Designing a minibinder for a Sebaldella DUF306 domain-containing protein

The binder covers a patch of β-strands and adjoining loops on its target, a DUF306 domain-containing protein from Sebaldella. The target sequence may represent just one domain.

Target: MKKFFLAAISVFFLFSCSNTTTLQNNGATGTGTTVKQKDIADTSWKLTAISGEKITPKMMNGQEVGVITLDITADKISGSAGVNRYFGTYTLNGKNITLSGMGSTRMMGPQDLMEKESKYLSALGNVTGFEFKDNNTLVLKAGADTLTFTKVK

Starting binder, 67 residues: MKKTYQVTAKSDDGKPIKLDIDGKEIIYDNIEDAKEAAKKLKKKYGFDNLQIIENYPDGTIRVVYEL

The predicted pose of the binder on its target:
């Protein structure tokens, strides 16, 4: 009985239980290859997690410091990495995103903020794709890592 | 030795902030090359706070141009 799963090779699933609407993805059309990637332009985001680990802003006297942000325009990105500002350009092909021309300022700051900044910028440099989990949640895919952002008004 | 020209950002209090692009500082041997580079960076990245500083061999700096 269990050898059915080995049937991923059996290929026969493709025929019968095709009923399962689970197949919407790759061959199917009629949804969603639309201008969703254009919805990414002119948006601003705050980093909330790296690979599931929550990123909490440092509080000093009731003020957030070291907040990591991402601002996206038609062809450019920029933001704060906690201590330094960073910037670059991007291009899209579907849900694939290519970052290029990445630069930053070279200021020093508290060690804990510099460590978070380094982790963020390192992951950002590996980004190749994006998705929206909902209207207010952007996820950038960076190999085995993910960067999760919440929309800023 | 020789002074150099560097494209920097300007902080809110007017101080130069070093920039790296592709891991490199933006330094030239003459001001006209630095100005051209700064204009290209302004156009490419949308900066509104670029400046050019002179770096003197003794470590002093002087802001000589703003974009």
């Amino acid at each position: 009985m269990k050898k059915f799963f080995l049937a991923a090779i059996s290929v026969f699933f493709l025929f019968s239980c095709s009923n399962t609407t689970t197949l919407q993805n790759n061959g199917a059309t009629g949804t969603g290859t639309t201008v969703k990637q254009k919805d990414i332009a002119d948006t601003s985001w705050k980093l909330t997690a790296i690979s599931g680990e929550k990123i909490t802003p440092k509080m000093m006297n009731g003020q957030e410091v070291g907040v990591i942000t991402l601002d996206i325009t038609a062809d450019k990105i920029s933001g704060s990495a906690g201590v330094n500002r960073y910037f670059g350009t991007y291009t899209l092909n579907g849900k694939n995103i290519t970052l290029s021309g990445m630069g930053s300022t070279r200021m020093m700051g508290p060690q804990d903020l510099m460590e978070k900044e380094s982790k963020y910028l390192s992951a950002l440099g590996n980004v190749t794709g994006f998705e929206f989990k909902d209207n207010n949640t952007l996820v950038l895919k960076a190999g085995a890592d993910t960067l999760t952002f919440t929309k800023v008004k | 030795m020789k002074k150099t020209y560097q494209v920097t950002a300007k902080s809110d209090d007017g101080k130069p902030i070093k920039l790296d692009i592709d891991g490199k500082e933006i330094i030239y041997d003459n001001i006209e090359d630095a100005k051209e580079a700064a204009k290209k960076l302004k156009k490419k990245y949308g900066f509104d706070n670029l400046q050019i500083i002179e770096n003197y061999p003794d470590g002093t700096i002087r802001v000589v141009y703003e974009l």

The patch includes target strand residues K76, F87, G88, T89 and G103 to T105, and loop residues G101, M102, R106 and M107. The binder meets it with a stretch from I17 to E25 and with the end of its first helix, around Y45. All structures and binding effects here come from computation, and none is measured. Each round changes the parent, meaning the best design so far, and is compared with it.

Round 1. What happens when the binder takes L19→M in its third strand and E25→R in a nearby loop?

Result: The pair is predicted to impair binding severely, and the variant cannot be placed reliably. In the parent, L19 rests against target F87 and T105, while E25 forms a salt bridge with target R106. Arginine would replace that attraction with repulsion, a plausible cause, though this round cannot separate the changes.

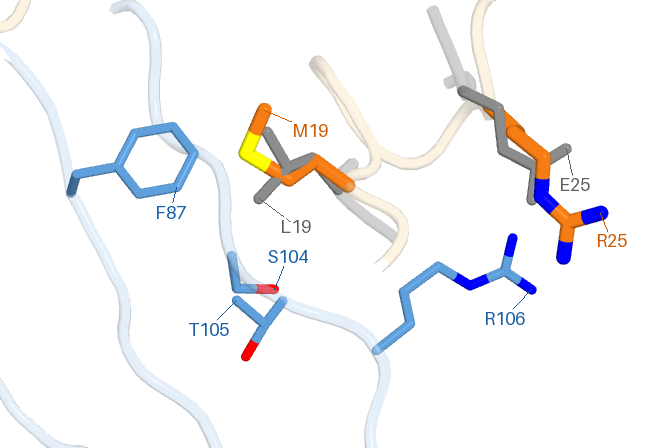
L19→M and E25→R on the parent's pose, with old side chains gray, new ones orange and target F87, T105 and R106 blue. In every panel, a dashed line is a polar contact in that particular model; the text goes by what most predictions agree on, which may be fewer bonds.

Round 2. What does L19→M do alone?

Result: It is predicted to be neutral, and the parent stays. Methionine, similarly nonpolar but more flexible, touches target F87 and T105 just as leucine does. This points to E25→R as the likely source of the loss in round 1.

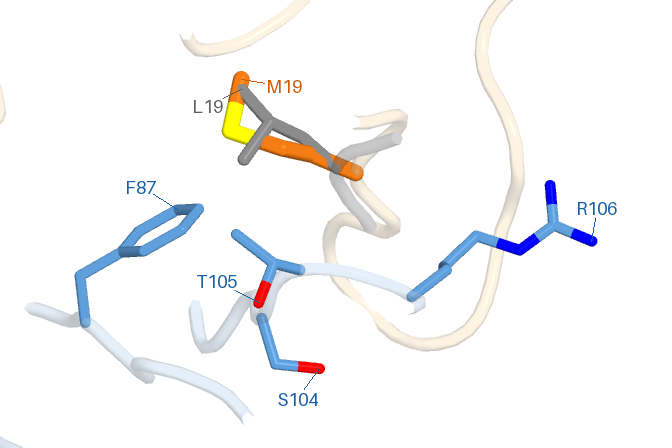
L19→M near target F87 and T105, with the old binder overlaid on the new pose.

Round 3. How does the binder fare with L19→D and, in the loop after that strand, D22→E?

Result: The combination is computed to be highly unfavorable, with no dependable pose. The parent's D22 makes a backbone hydrogen bond with target M102, which glutamate could in principle keep. Aspartate at 19 would put a charge against the ring of target F87, making it the likelier culprit.

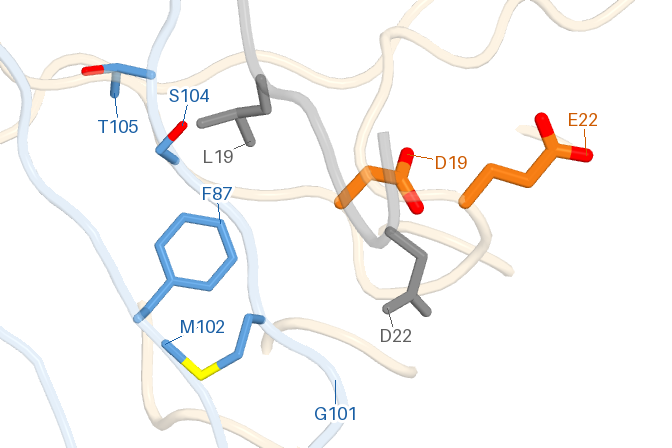
L19→D and D22→E on the parent's pose, near target F87, M102 and T105.

Round 4. What follows from Y45→N in the first helix together with F47→V in the next loop?

Result: The variant is inferior by the score, and its placement is uncertain. The parent's Y45 lies over target F87, G88 and G101 and hydrogen-bonds to the G101 backbone, while F47 also meets F87. Both replacements are smaller and probably cover this surface less well, but their effects cannot be separated.

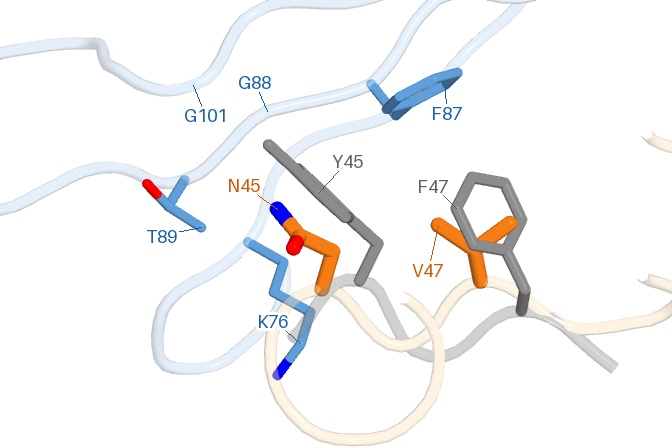
Y45→N and F47→V on the parent's pose, near target F87, G88 and G101.

Round 5. What is the effect of D22→E by itself?

Result: It is predicted to improve binding, and this design becomes the parent. E22 keeps the backbone bond to target M102, and now also rests on target G101 and hydrogen-bonds to its backbone. The extra methylene seems to supply the necessary reach. Binder E25 also settles against target R106. Suspicion for round 3 now falls more firmly on L19→D.

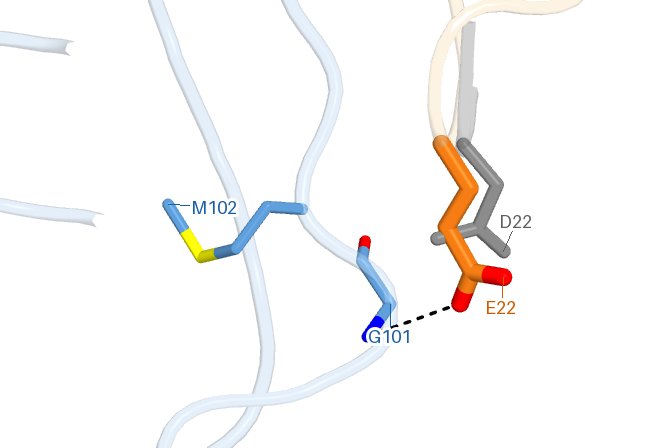
D22→E beside target G101 and M102.

Round 6. How does L19→R compare with this parent?

Result: It is predicted to be strongly deleterious, and no trustworthy pose emerges. Leucine's contact with target F87 and T105 is largely nonpolar. With methionine tolerated and both charged replacements appearing in poor designs, the site seems to need an uncharged, greasy side chain.

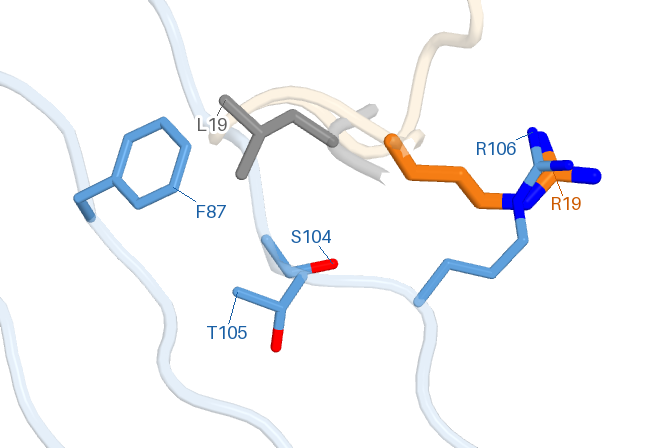
L19→R on the parent's pose, near target F87, T105 and R106.

Round 7. What comes of pairing I17→F, in the binder's second strand, with E22→K?

Result: By the score, the variant is far inferior, and its binding mode is unresolved. A phenyl ring may fit poorly where I17 nestles against target T105 and M107. Lysine, meanwhile, cannot accept a hydrogen bond from the target backbone as glutamate can. Either change could be responsible.

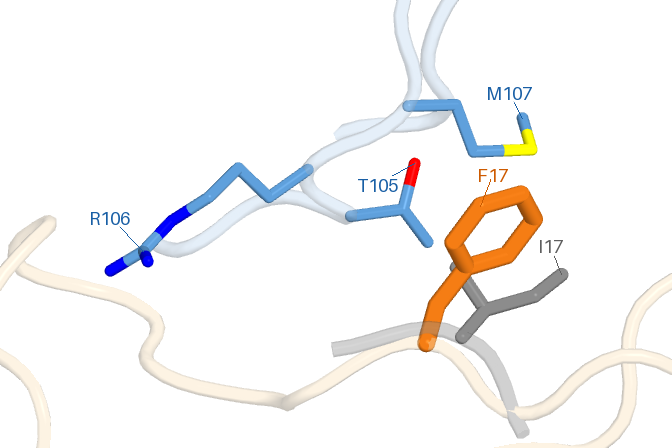
I17→F on the parent's pose, near target T105, R106 and M107.

Round 8. What does the loop change E25→K do?

Result: The prediction is that it impairs binding. E25 both leans on target R106 and forms a salt bridge with it, whereas K25 has no consistent contact with the target. Together with round 1, this suggests that positive charge is unwelcome here.

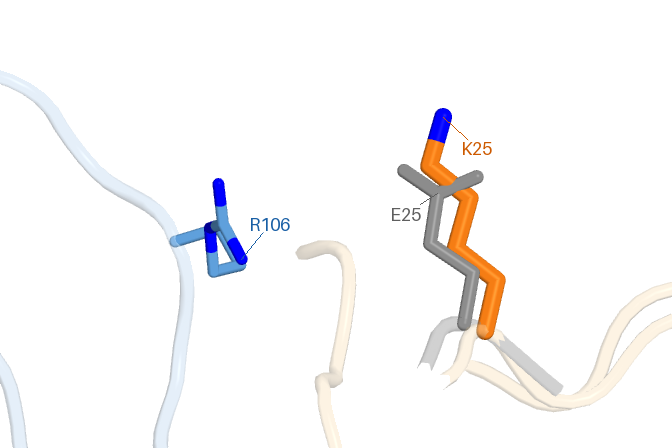
E25→K beside target R106.

Round 9. How does F47→L, just past the first helix, affect the design?

Result: This change is predicted to be beneficial and is carried forward. Leucine keeps the contact with target F87, the binder shifts, and its E25 no longer leans on target R106. A smaller nonpolar side chain may allow better seating, but the contacts alone do not explain the gain.

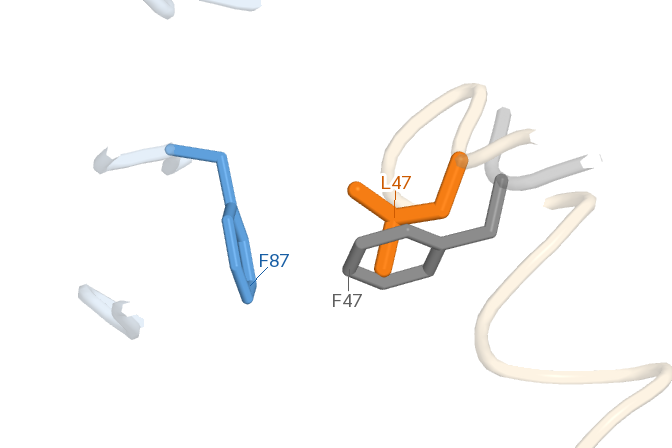
F47→L beside target F87.

Round 10. What happens with K44→I, near the end of that helix?

Result: A large, harmful effect on binding is predicted. K44 lies against target T89. I44 loses this contact, and its backbone hydrogen-bonds to target K76 instead. The binder moves, and its L19 leaves target F87. Lysine's long, flexible chain may suit this spot better than a branched one.

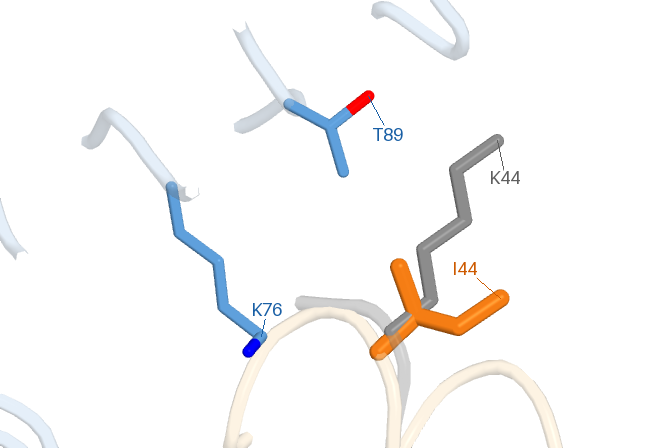
K44→I near target K76 and T89, with the old binder overlaid on the new pose.

Round 11. What do the helix changes K43→D and Y45→L do together?

Result: They are computed to be very unfavorable. Position 43 only grazes target K76, before and after. In this parent Y45 spans target F87, G88, T89 and G101; leucine retains just F87 and G88 and loses the hydrogen bond to G101. The pose shifts, taking binder L19 off F87. The contacts implicate Y45→L, although it is not isolated.

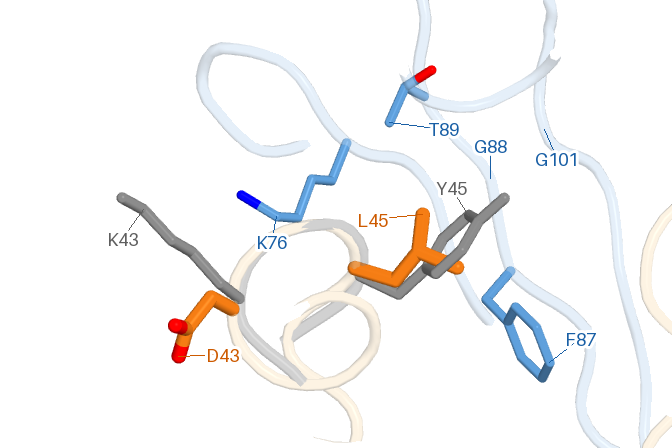
K43→D and Y45→L near target K76, F87 and G101, with the old binder overlaid on the new pose.

Round 12. How does the binder respond to K44→Y?

Result: Binding is predicted to be greatly impaired. Y44 rests on target K76 instead of T89, and the interface rearranges. Binder L41 reaches target F87, while binder Y45 meets K76 and hydrogen-bonds to T89. However, Y45 loses its hold on target G101, and binder L19 leaves F87. The new contacts apparently cannot repay those losses.

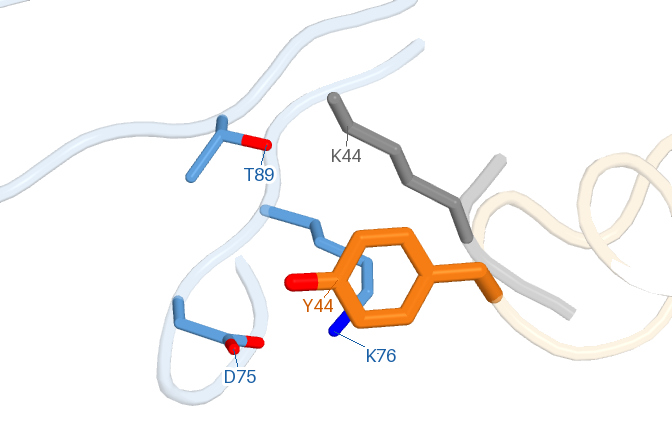
K44→Y near target K76 and T89, with the old binder overlaid on the new pose.

Round 13. What is the effect of I17→Q in the second strand?

Result: The design is markedly inferior by the score. Glutamine still touches target M107 but loses target T105. Isoleucine's compact, branched hydrocarbon probably fits between them better than a flexible chain with a polar tip.

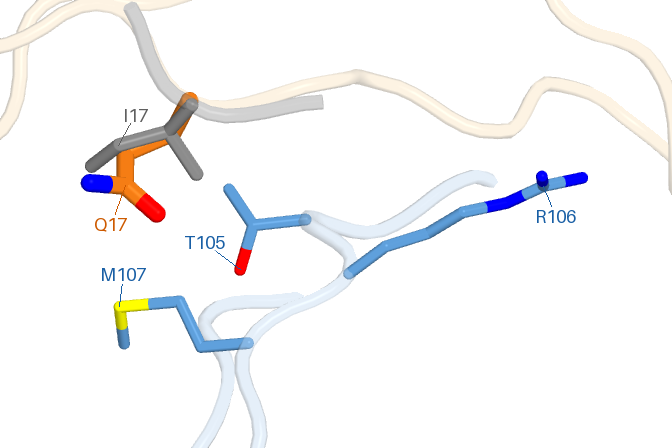
I17→Q beside target T105 and M107.

Round 14. What does G46→Q do in the loop after the first helix?

Result: It is predicted to be deleterious. Glycine only brushes target K76, whereas glutamine lies against it, and the backbone of binder K44 gains a hydrogen bond to it. These added contacts do not explain the decline. Glycine may favor a turn at the helix end that other residues adopt less easily.

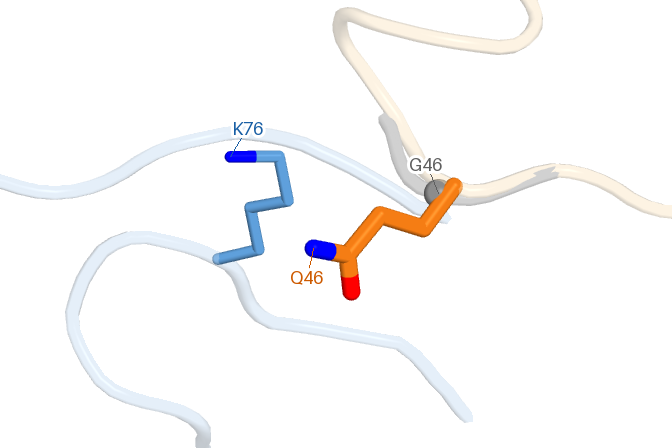
G46→Q beside target K76.

Round 15. How does Y45→M compare with the parent?

Result: The change is computed to be unfavorable. Methionine covers target F87, G88 and T89 but neither touches nor hydrogen-bonds to G101. The binder shifts, its K44 backbone bonds to target K76, and its L19 leaves F87. Tyrosine's combination of a broad ring and a distant hydroxyl seems to matter, as asparagine and leucine also lack it.

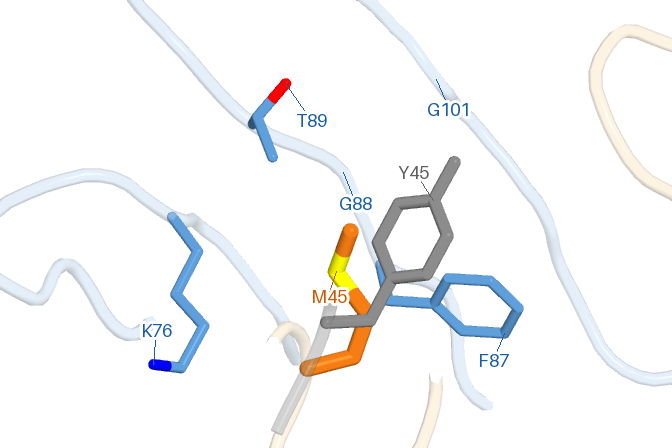
Y45→M near target F87, G88, T89 and G101.

Round 16. What follows from the loop change E22→L?

Result: It is predicted to be very harmful. Leucine keeps the backbone bond to target M102 and still touches target G101, but its side chain cannot hydrogen-bond there. Binder E25 regains its packing against target R106, while binder L19 loses F87. This position appears to favor an acidic group, preferably with glutamate's reach.

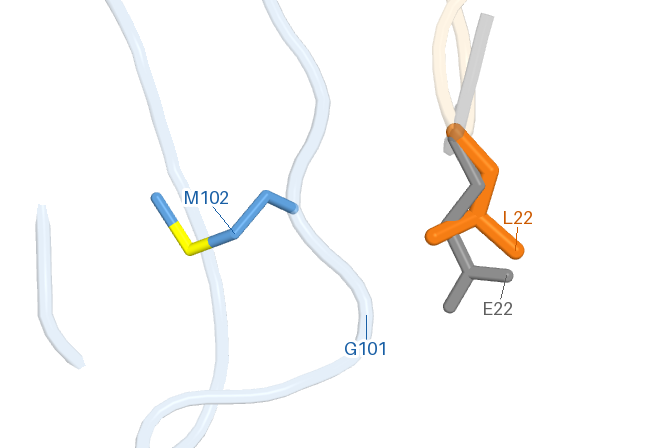
E22→L beside target G101 and M102.

Round 17. What happens when the third strand takes both L19→M and D20→V?

Result: The pair is superior by the score, and both changes enter the parent. M19 keeps the contacts with target F87 and T105. V20 retains the backbone bond to target S104 and the packing against R106, but gives up aspartate's salt bridge. Valine favors β-strands and may steady the pairing with the target. The neutral prediction for L19→M on an earlier parent hints that valine contributes, but D20→V is not tested alone.

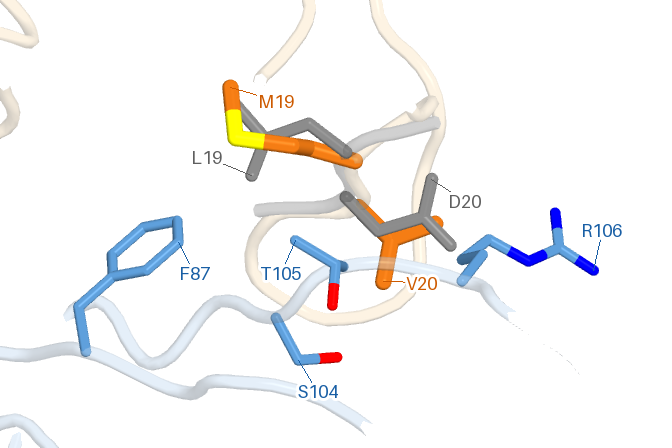
L19→M and D20→V near target F87, S104, T105 and R106, with the old binder overlaid on the new pose.

Round 18. What does V20→Y do in that strand?

Result: It is predicted to impair binding, so valine stays. Tyrosine also bonds through its backbone to target S104 and lies against R106, leaving the decline unexplained by contacts. A compact side chain may simply fit better.

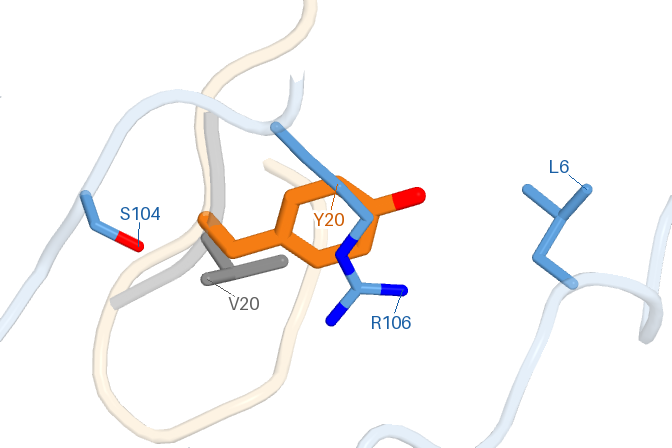
V20→Y near target S104 and R106, with the old binder overlaid on the new pose.

The best design overall comes from round 17 and carries L19→M, D20→V, D22→E and F47→L. It is predicted to bind far better than the starting design, with a confidently modelled interface.

Final binder: MKKTYQVTAKSDDGKPIKMVIEGKEIIYDNIEDAKEAAKKLKKKYGLDNLQIIENYPDGTIRVVYEL

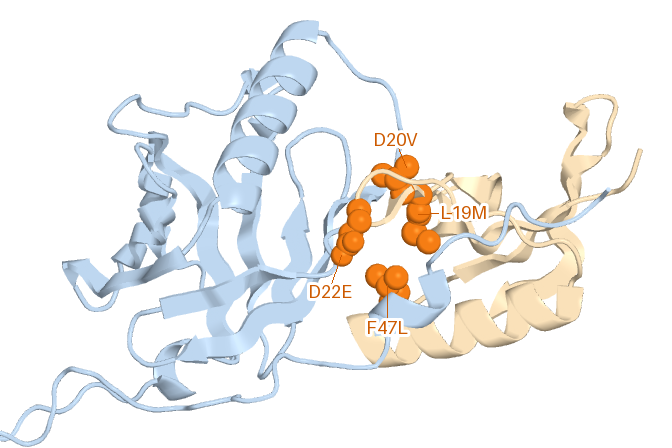
The final complex, with the target pale blue, the binder pale orange and side chains that differ from the start as orange spheres.

For this target, the predictions favor a binder that pairs with the exposed strand edge and covers the neighboring nonpolar surface. The backbones of binder residues 18, 20 and 22 hydrogen-bond to target R106, S104 and M102, respectively. Target F87 is surrounded by leucine or methionine at binder position 19, I21, Y45 and, preferably, leucine at 47. Isoleucine suits position 17, against target T105 and M107, and compact valine suits 20. Glutamate at 22 and tyrosine at 45 both hydrogen-bond to the backbone of target G101. Lysine is favored at 44, over target T89, along with glycine at 46 and glutamate at 25.

The predictions argue against charge at binder position 19, positive charge at 25, glutamine at 17, leucine at 22, tyrosine at 20, and the replacements tried at 44 and 45. Extra contact with target K76 brings no predicted benefit in these rounds, and designs that pull binder residue 19 away from target F87 consistently fare worse.